# Redesigning a nanobody against a Bacteroidota HEPN domain-containing protein

The target is a HEPN domain-containing protein from Bacteroidota, possibly just one domain of it: MKTETEIINLSDAKLRVAEFLLQNNFFDDAYYLGGYSFELCLKAKICKTLDIADFFDFDNTKNRRLPASRNKSKDNLYKSFKVHDYEQLLILSGLYTVFSEKISTDLEFEADWSVVSKWDESLRYSKGVNEMDVKSFMQSIKNIITWLKQYL

The starting nanobody, numbered sequentially rather than by an antibody scheme, is: QVQLQESGGGLVQAGGSLRLSCAVSGSIFRRAILDWYRQAPGKQRELVASLIIARRTLYADSVKGRFTITRDNAKNTVYLQMNSLKPEDTAVYYCHAYDYRPFSPRDSYDYWGQGTQVTVSS

The predicted pose of the binder on its target:
Amino acid sequence: MKTETEIINLSDAKLRVAEFLLQNNFFDDAYYLGGYSFELCLKAKICKTLDIADFFDFDNTKNRRLPASRNKSKDNLYKSFKVHDYEQLLILSGLYTVFSEKISTDLEFEADWSVVSKWDESLRYSKGVNEMDVKSFMQSIKNIITWLKQYL
Amino acid sequence: QVQLQESGGGLVQAGGSLRLSCAVSGSIFRRAILDWYRQAPGKQRELVASLIIARRTLYADSVKGRFTITRDNAKNTVYLQMNSLKPEDTAVYYCHAYDYRPFSPRDSYDYWGQGTQVTVSS
Repeated sequence: MKTETEIINLSDAKLRVAEFLLQNNFFDDAYYLGGYSFELCLKAKICKTLDIADFFDFDNTKNRRLPASRNKSKDNLYKSFKVHDYEQLLILSGLYTVFSEKISTDLEFEADWSVVSKWDESLRYSKGVNEMDVKSFMQSIKNIITWLKQYL
Repeated sequence: QVQLQESGGGLVQAGGSLRLSCAVSGSIFRRAILDWYRQAPGKQRELVASLIIARRTLYADSVKGRFTITRDNAKNTVYLQMNSLKPEDTAVYYCHAYDYRPFSPRDSYDYWGQGTQVTVSS
């Protein structure tokens, strides 16, 4: 996954898979992939904001002969961004102010964010998520991604 | 310190009604997502009803049309009105609040009440 466009396509694919998993009662997996699809949208925007199309190219299997220092620099930077935190991703993407304004002026968007913002990649691994929560989350994540796409 | 205090549980005959109340500390009441969970013996705790910030409500399929979640902002109280009760509704009912912080998820916290028993007899 190399470019902003490729990351957006992956986000769309993950969201479709998440919806399929939800329809088939795989609630934990649907929840995880839904949250990941929004994370990918933010990472695509980060690539655009930084003007570094391959900023998140951490899976470069085509060229194992790349210099170790280049791979290490990219891997170190990727590790700094792997801690899931939507607020940090929003700041790095340059969308934080417009996102905050949208929350403050649109009650339905704020309700969607209140459902989505508690997503954590680490998850409470000792307990599963509710079907009701995942259905609400999936609708809210789709609403937010639809809005976000106007900035991609 | 945030406290959640449930009341209104008890014994009721099938087909009857019961209203659960949960008093929530005023400091978080208006910004929290407020839920009711239940746990029957030998079963996992399950979400029954949720009241999200913009008055958006969610209900488990098993209780839709019978249960209603509402809030009273003057009393900092959330209610669960339970109508047409069935023996299958027998459980400990828990009030739950998620102190929502839009950009500070690490400052967000889950709070649980002690639970109130609801028993529906045949």

Every structure and binding outcome here is a computed prediction, with no measurement behind it.

## 1. Does Y100M/F103L/D110V improve predicted binding?

No, it is a large regression, with no reliable pose. In the incumbent, our starting design, CDR3's Tyr100 rests on the target's Trp113 and Ser114. Its neighbor Phe103 fills a largely hydrophobic patch including the target's Tyr96, Phe99, Ile103 and Trp113, while the binder's Asp110 has no steady partner. Removing both rings may cost too much packing, though the mutations can't be judged separately.

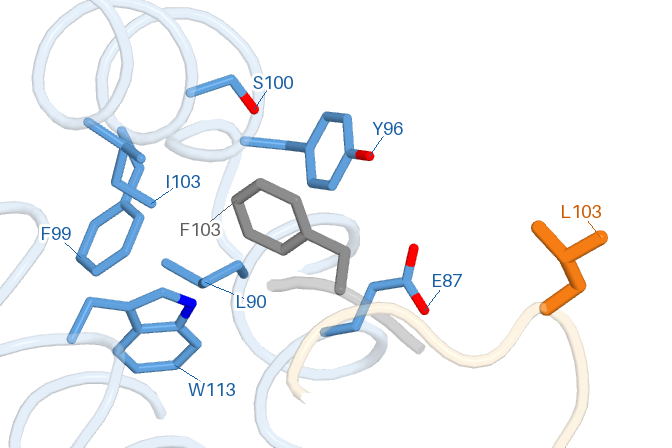
F103L, overlaid on the earlier pose near target Tyr96, Phe99 and Trp113, with the old side chain gray, the new one orange and target residues blue. Dashes in these pictures mark polar contacts in a single prediction; only those that persist from model to model count as bonds in the text.

## 2. Would I53F/R56F/Y100E/P105Q loosen the modelled grip?

Yes, sharply, and the binder can no longer be placed with confidence. In CDR2, Arg56 normally forms salt bridges with the target's Glu108 and Asp112 and a hydrogen bond with its Ser140. Phenylalanine can do neither. Glutamate at binder position 100 also swaps a packing ring for a charge. These look like bigger liabilities than changing Ile53, which lies against target Ser114, or Pro105, which only grazes target Ser117.

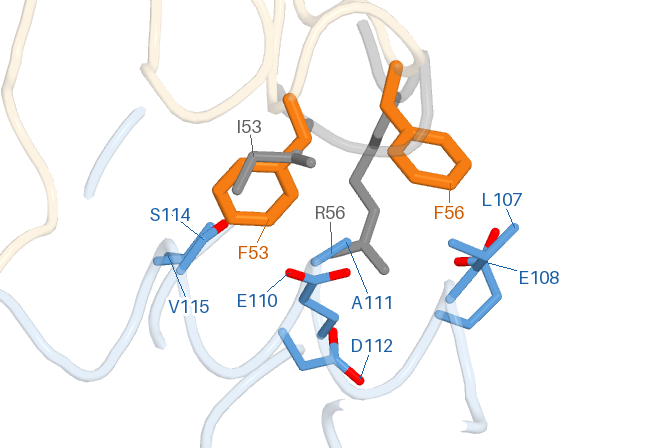
R56F and I53F, overlaid on the earlier pose near target Glu108, Asp112 and Ser114.

## 3. True or false: Y59N/Y98T/Y100L boosts predicted affinity?

False; predicted affinity goes down, and the binder adopts a different pose. Its CDR3 residues Tyr98 and Tyr100 had packed on the target's Lys118 and Trp113/Ser114, respectively. Now Thr98 hydrogen-bonds to target Lys14, and Leu100 sits on target Tyr32 and Leu33. In CDR2, Asn59 loses tyrosine's faint touch on target Met132. The relocation suggests that the CDR3 rings help hold the original site.

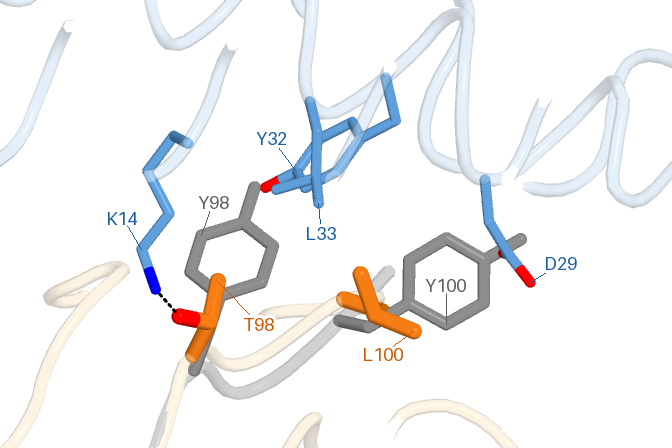
Y100L and Y98T near target Lys14, Tyr32 and Leu33, with the old binder overlaid on the new pose.

## 4. Which is predicted to bind more strongly, R55S/Y98F/F103L/D110N or the incumbent?

Neither; they look equivalent. The binder's Phe98 keeps target Lys118 and adds Ser117, while Leu103 covers less than phenylalanine did, retaining target Tyr96 and Ser100. Binder positions 55 and 110 make no steady contact before or after. Elsewhere, CDR1's Asp35 gains a salt bridge to target Lys118, and Arg56 loses its hydrogen bond to target Ser140. Gains and losses seem to cancel, so the incumbent stays.

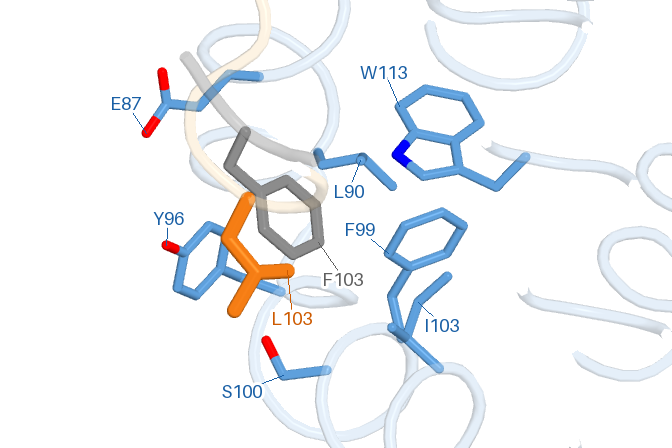
F103L beside target Tyr96, Phe99, Ser100 and Trp113.

## 5. After L58M/Y59F/P102T, is the binder expected to attach better?

No, far less well, and no dependable pose emerges. In the incumbent, CDR2's Leu58 packs on the target's Met132 and Ser136, Tyr59 brushes Met132, and CDR3's Pro102 makes a backbone hydrogen bond to target Trp113. The CDR2 mutations are chemically mild, so losing proline's rigidity may be what unsettles the interface, but that mutation is not isolated.

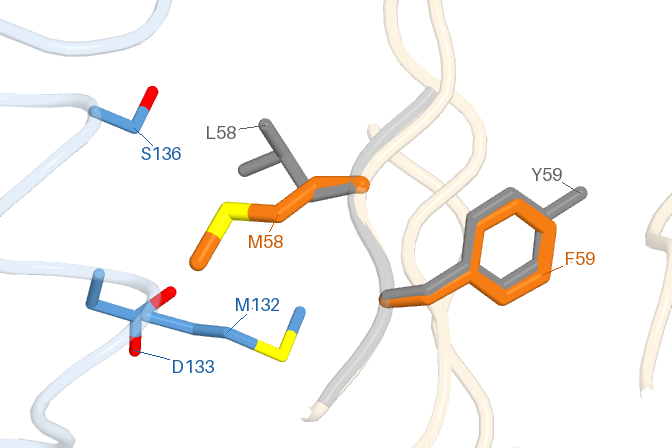
L58M and Y59F, overlaid on the earlier pose near target Met132, Asp133 and Ser136.

## 6. Does R56N/Y59A/Y100T/D110Y represent a predicted improvement?

No, it is a steep regression that leaves the pose uncertain. Asparagine is polar, but lacks the charge and reach that let the binder's Arg56 bridge target Glu108 and Asp112. Threonine likewise offers little of Tyr100's broad surface to target Trp113. These losses probably outweigh the changes to the binder's Tyr59 and Asp110, which had little or no contact.

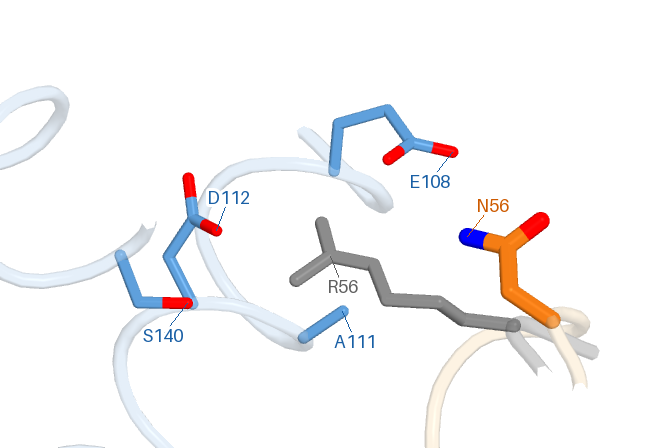
R56N, overlaid on the earlier pose near target Glu108, Asp112 and Ser140.

## 7. Would I53G/A54G/F103L cost the binder its modelled grip?

Yes, its grip loosens greatly, with no convincing pose. The glycines remove the side chains that CDR2 rests on target Ser114 and Leu107, just as leucine shrinks CDR3's contribution to the hydrophobic patch. F103L was tolerated in variant 4, so the trouble may be trimming both loops in a design with little else to hold it.

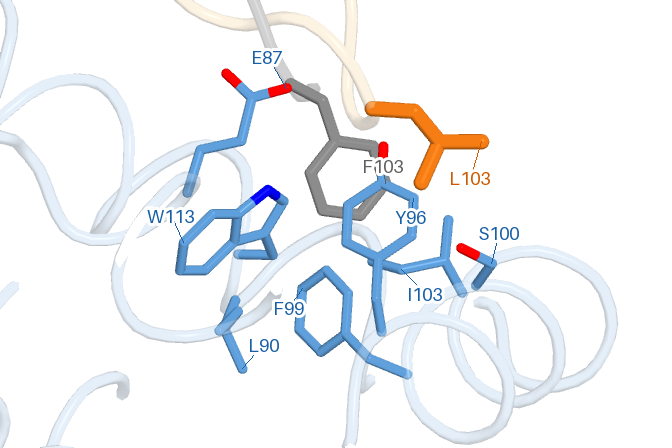
F103L beside target Leu90, Tyr96, Phe99 and Trp113.

## 8. True or false: I53L/R101K/F103L raises computed affinity?

False; computed affinity falls, and the pose is unresolved. All three mutations are conservative. Leucine reshapes the CDR2 side chain touching target Ser114, lysine preserves the charge of a CDR3 residue with no steady partner, and Leu103 replaces the ring in the hydrophobic patch. The contacts don't reveal a clear cause.

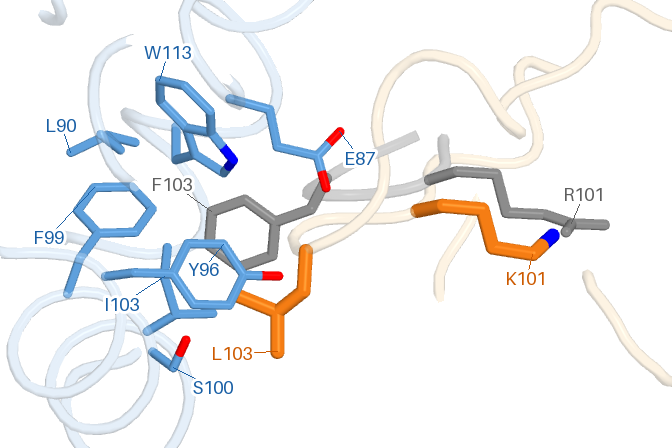
F103L and R101K, shown with target Tyr96, Phe99, Ile103 and Trp113.

## 9. Which ranks higher for predicted binding, A54L/L58Y/Y100R or the incumbent?

The incumbent, by a wide margin; the variant finds no trustworthy pose. Larger side chains at binder positions 54 and 58 could crowd target Leu107 and Met132/Ser136, respectively. Arginine replaces Tyr100's ring with a flexible, positive side chain near target Lys118. Every variant so far that replaces this tyrosine does worse, though always alongside other mutations.

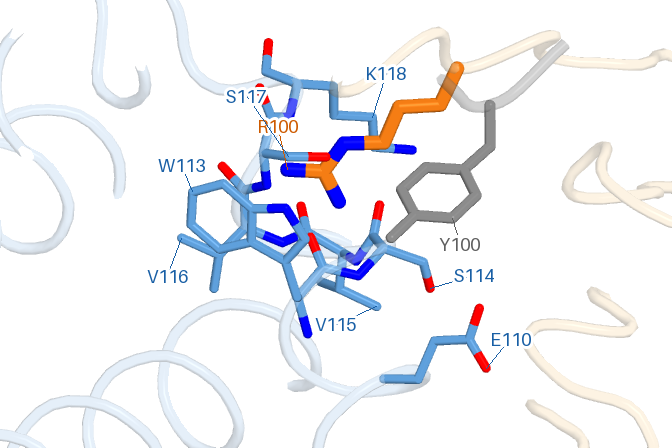
Y100R, overlaid on the earlier pose near target Trp113, Ser114 and Lys118.

## 10. Is the binder expected to attach better after L58E/F103L/D110H?

Yes, it is predicted to attach better, in a shifted pose. CDR3's His110 engages the target where aspartate did not, hydrogen-bonding to Asp120 and the Lys118 backbone and packing on Leu123. Histidine can donate hydrogen bonds, and it avoids aspartate's likely repulsion from target Asp120.

The binder's Glu58 trades leucine's packing for a hydrogen bond to target Ser136, while Leu103 holds a smaller patch of target Tyr96, Phe99 and Ser100. The binder's Ile33 and Asp35 also engage target Lys118, and framework Tyr37 reaches target Lys127. The three mutations share the credit and carry forward in the new incumbent.

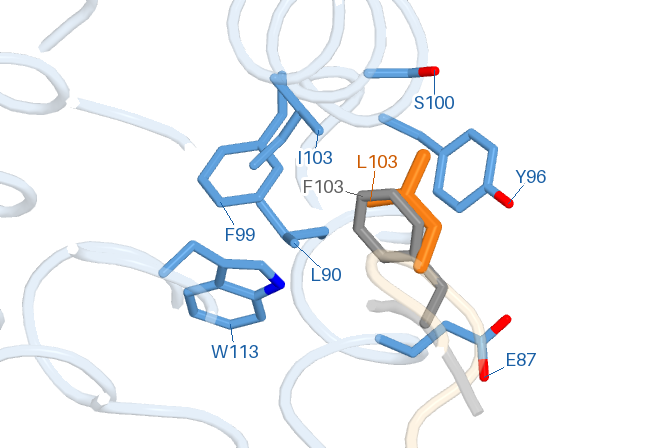
F103L beside target Tyr96, Phe99, Ser100 and Ile103.

## 11. Does F29S/Y98F/R101Y improve modelled binding?

Yes, this is a predicted improvement. Phe98 gives up tyrosine's hydrogen bond to the backbone of target Ser117 but still packs on Ser117 and Lys118. Binder positions 29, in CDR1, and 101, in CDR3, have no steady contacts either way.

Any benefit may be indirect. The binder's Arg31 gains a salt bridge to target Glu110, and framework Glu46 and Leu47 meet target Asn130 and Asp133, while Ile53 and Ala54 leave their old partners. This variant becomes the incumbent.

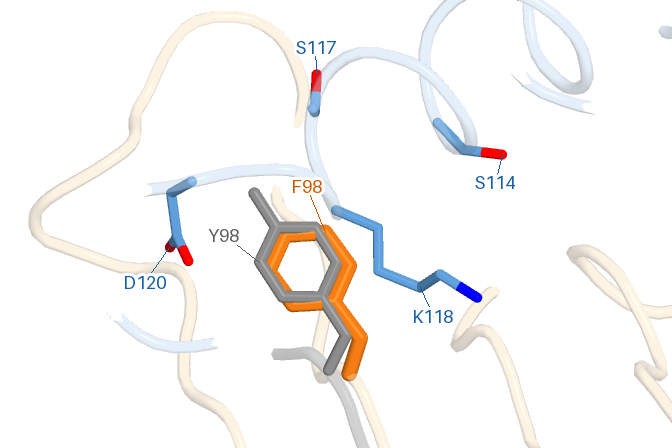
Y98F beside target Ser114, Ser117 and Lys118.

## 12. Would R55S/F98W/H110N weaken the predicted grip?

Yes, it loosens. In the incumbent, CDR2's Arg55 now packs on target Leu107 and forms a salt bridge with target Glu108, and serine loses both. Asn110 keeps none of histidine's contacts with target Lys118, Asp120 and Leu123, while Trp98 touches the same residues as phenylalanine. Ser55 and Asn110 were tolerated in variant 4, probably because those positions then had no contacts to lose.

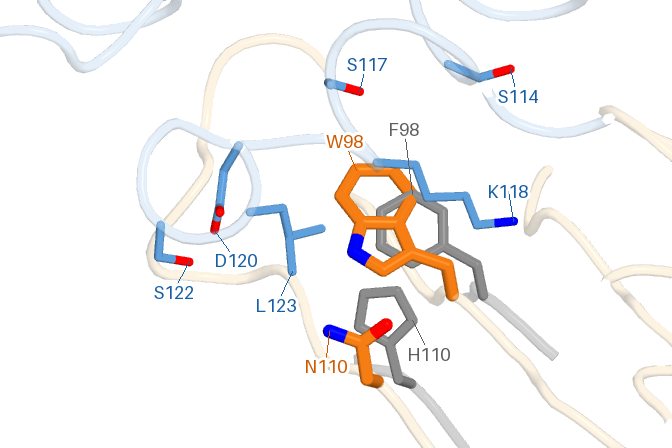
F98W and H110N near target Ser117, Lys118, Asp120 and Leu123.

## 13. True or false: I52L/P102F/H110D increases expected affinity?

False; expected affinity drops steeply, and no reliable pose remains. Restoring the binder's Asp110 removes histidine's hydrogen bonding and could put a negative charge near target Asp120. Leucine alters the shape of CDR2's Ile52, which fits against target Ala111 and Val115. Phenylalanine replaces the compact, rigid Pro102, now resting on target Ile103. Any of the three could contribute.

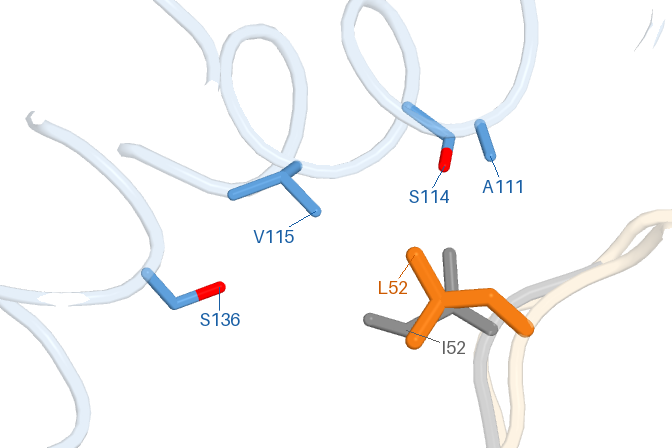
I52L beside target Ala111, Ser114 and Val115.

## 14. Which is the stronger predicted binder, I33F/E58D/L103R or the incumbent?

The incumbent, by far. In a shifted pose, the binder's Arg103 hydrogen-bonds to target Tyr96 but loses leucine's packing across the hydrophobic patch, a plausible penalty for putting a charge there. CDR1's bulkier Phe33 adds target Val115, yet nearby Asp35 loses its salt bridge to target Lys118. Asp58 preserves the hydrogen bond to target Ser136. New polar contacts elsewhere apparently fail to compensate.

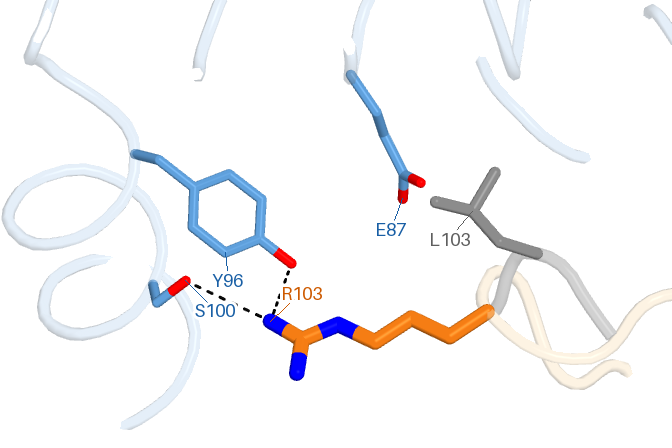
L103R near target Glu87, Tyr96 and Ser100, with the old binder overlaid on the new pose.

## 15. After I53G/A54G/D107K/S108N, is attachment predicted to be better?

Yes, it is, and this variant becomes the incumbent. The contacts don't explain the gain. Gly53 loses isoleucine's packing on target Glu110 and Ala111, binder positions 54 and 107 still have no steady partner, and CDR3's Asn108 merely skims target Ser117.

The same glycines appeared in variant 7, which did poorly. They may be affordable now that Ala54 has left the interface and the binder's His110 and Arg31 provide support elsewhere.

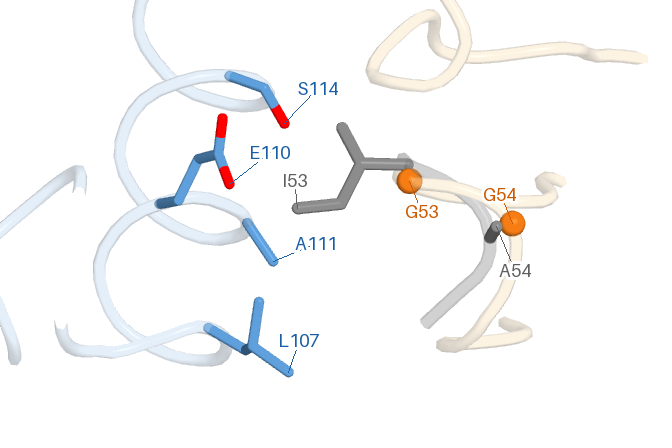
I53G and A54G near target Leu107, Glu110, Ala111 and Ser114.

## 16. Does E58S/Y59W/P105H/H110S represent an improvement in computed binding?

No, it is a regression. Ser58 drops glutamate's hydrogen bond to target Ser136, and Ser110 loses histidine's hold on target Lys118, Asp120 and Leu123. Serine is probably too short for either job. His105 gives up proline's packing on target Glu87, and Trp59, like tyrosine, hardly touches target Met132. New hydrogen bonds from the binder's Tyr37 to target Lys118 and Asp133 don't recover the loss.

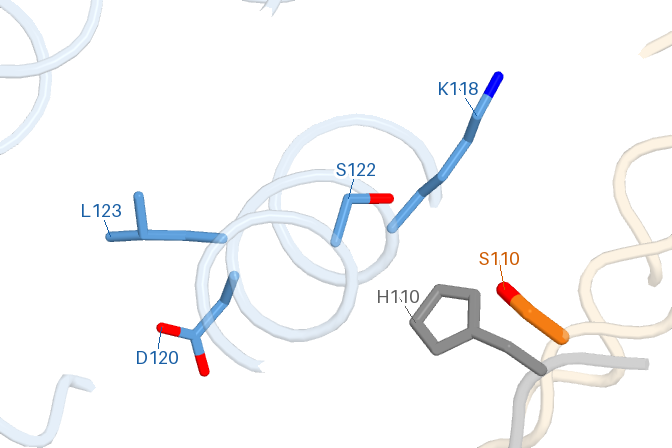
H110S near target Lys118, Asp120 and Leu123.

## What the target wants

Variant 15 is the best design overall, with a confidently modelled interface and far better predicted binding than the start. It carries F29S, I53G, A54G, L58E, Y98F, R101Y, F103L, D107K, S108N and D110H.

Its sequence is: QVQLQESGGGLVQAGGSLRLSCAVSGSISRRAILDWYRQAPGKQRELVASLIGGRRTEYADSVKGRFTITRDNAKNTVYLQMNSLKPEDTAVYYCHAFDYYPLSPRKNYHYWGQGTQVTVSS

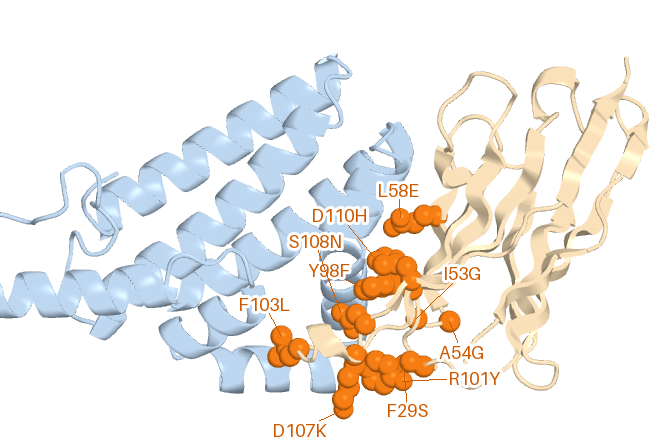
The final complex, with the target pale blue, the binder pale orange and side chains that differ from the start as orange spheres.

The predictions favor hydrophobic packing along the target's helices. That means leucine or phenylalanine at binder position 103 for the patch around target Tyr96, Phe99 and Trp113, Tyr100 against target Trp113 and Ser114, and an aromatic ring at binder position 98 against target Lys118. The binder's Ile33 and Ile52 cover target Val115, and Pro102 probably steadies CDR3.

They also favor matched polar partners. The binder's Arg56 meets target Glu108 and Asp112, its Arg31 meets target Glu110, and its Asp35 meets target Lys118. An acidic side chain at binder position 58 accepts a hydrogen bond from target Ser136, and His110 reaches target Asp120 and the Lys118 backbone.

Since mutations always come in groups, no single preference is proven. Still, the predictions argue against putting a charge in the hydrophobic patch, removing the positive charge of the binder's Arg56, or replacing its Tyr100, Pro102 or His110. Trimming CDR2 to glycine looks affordable only once the rest of the interface is well supported.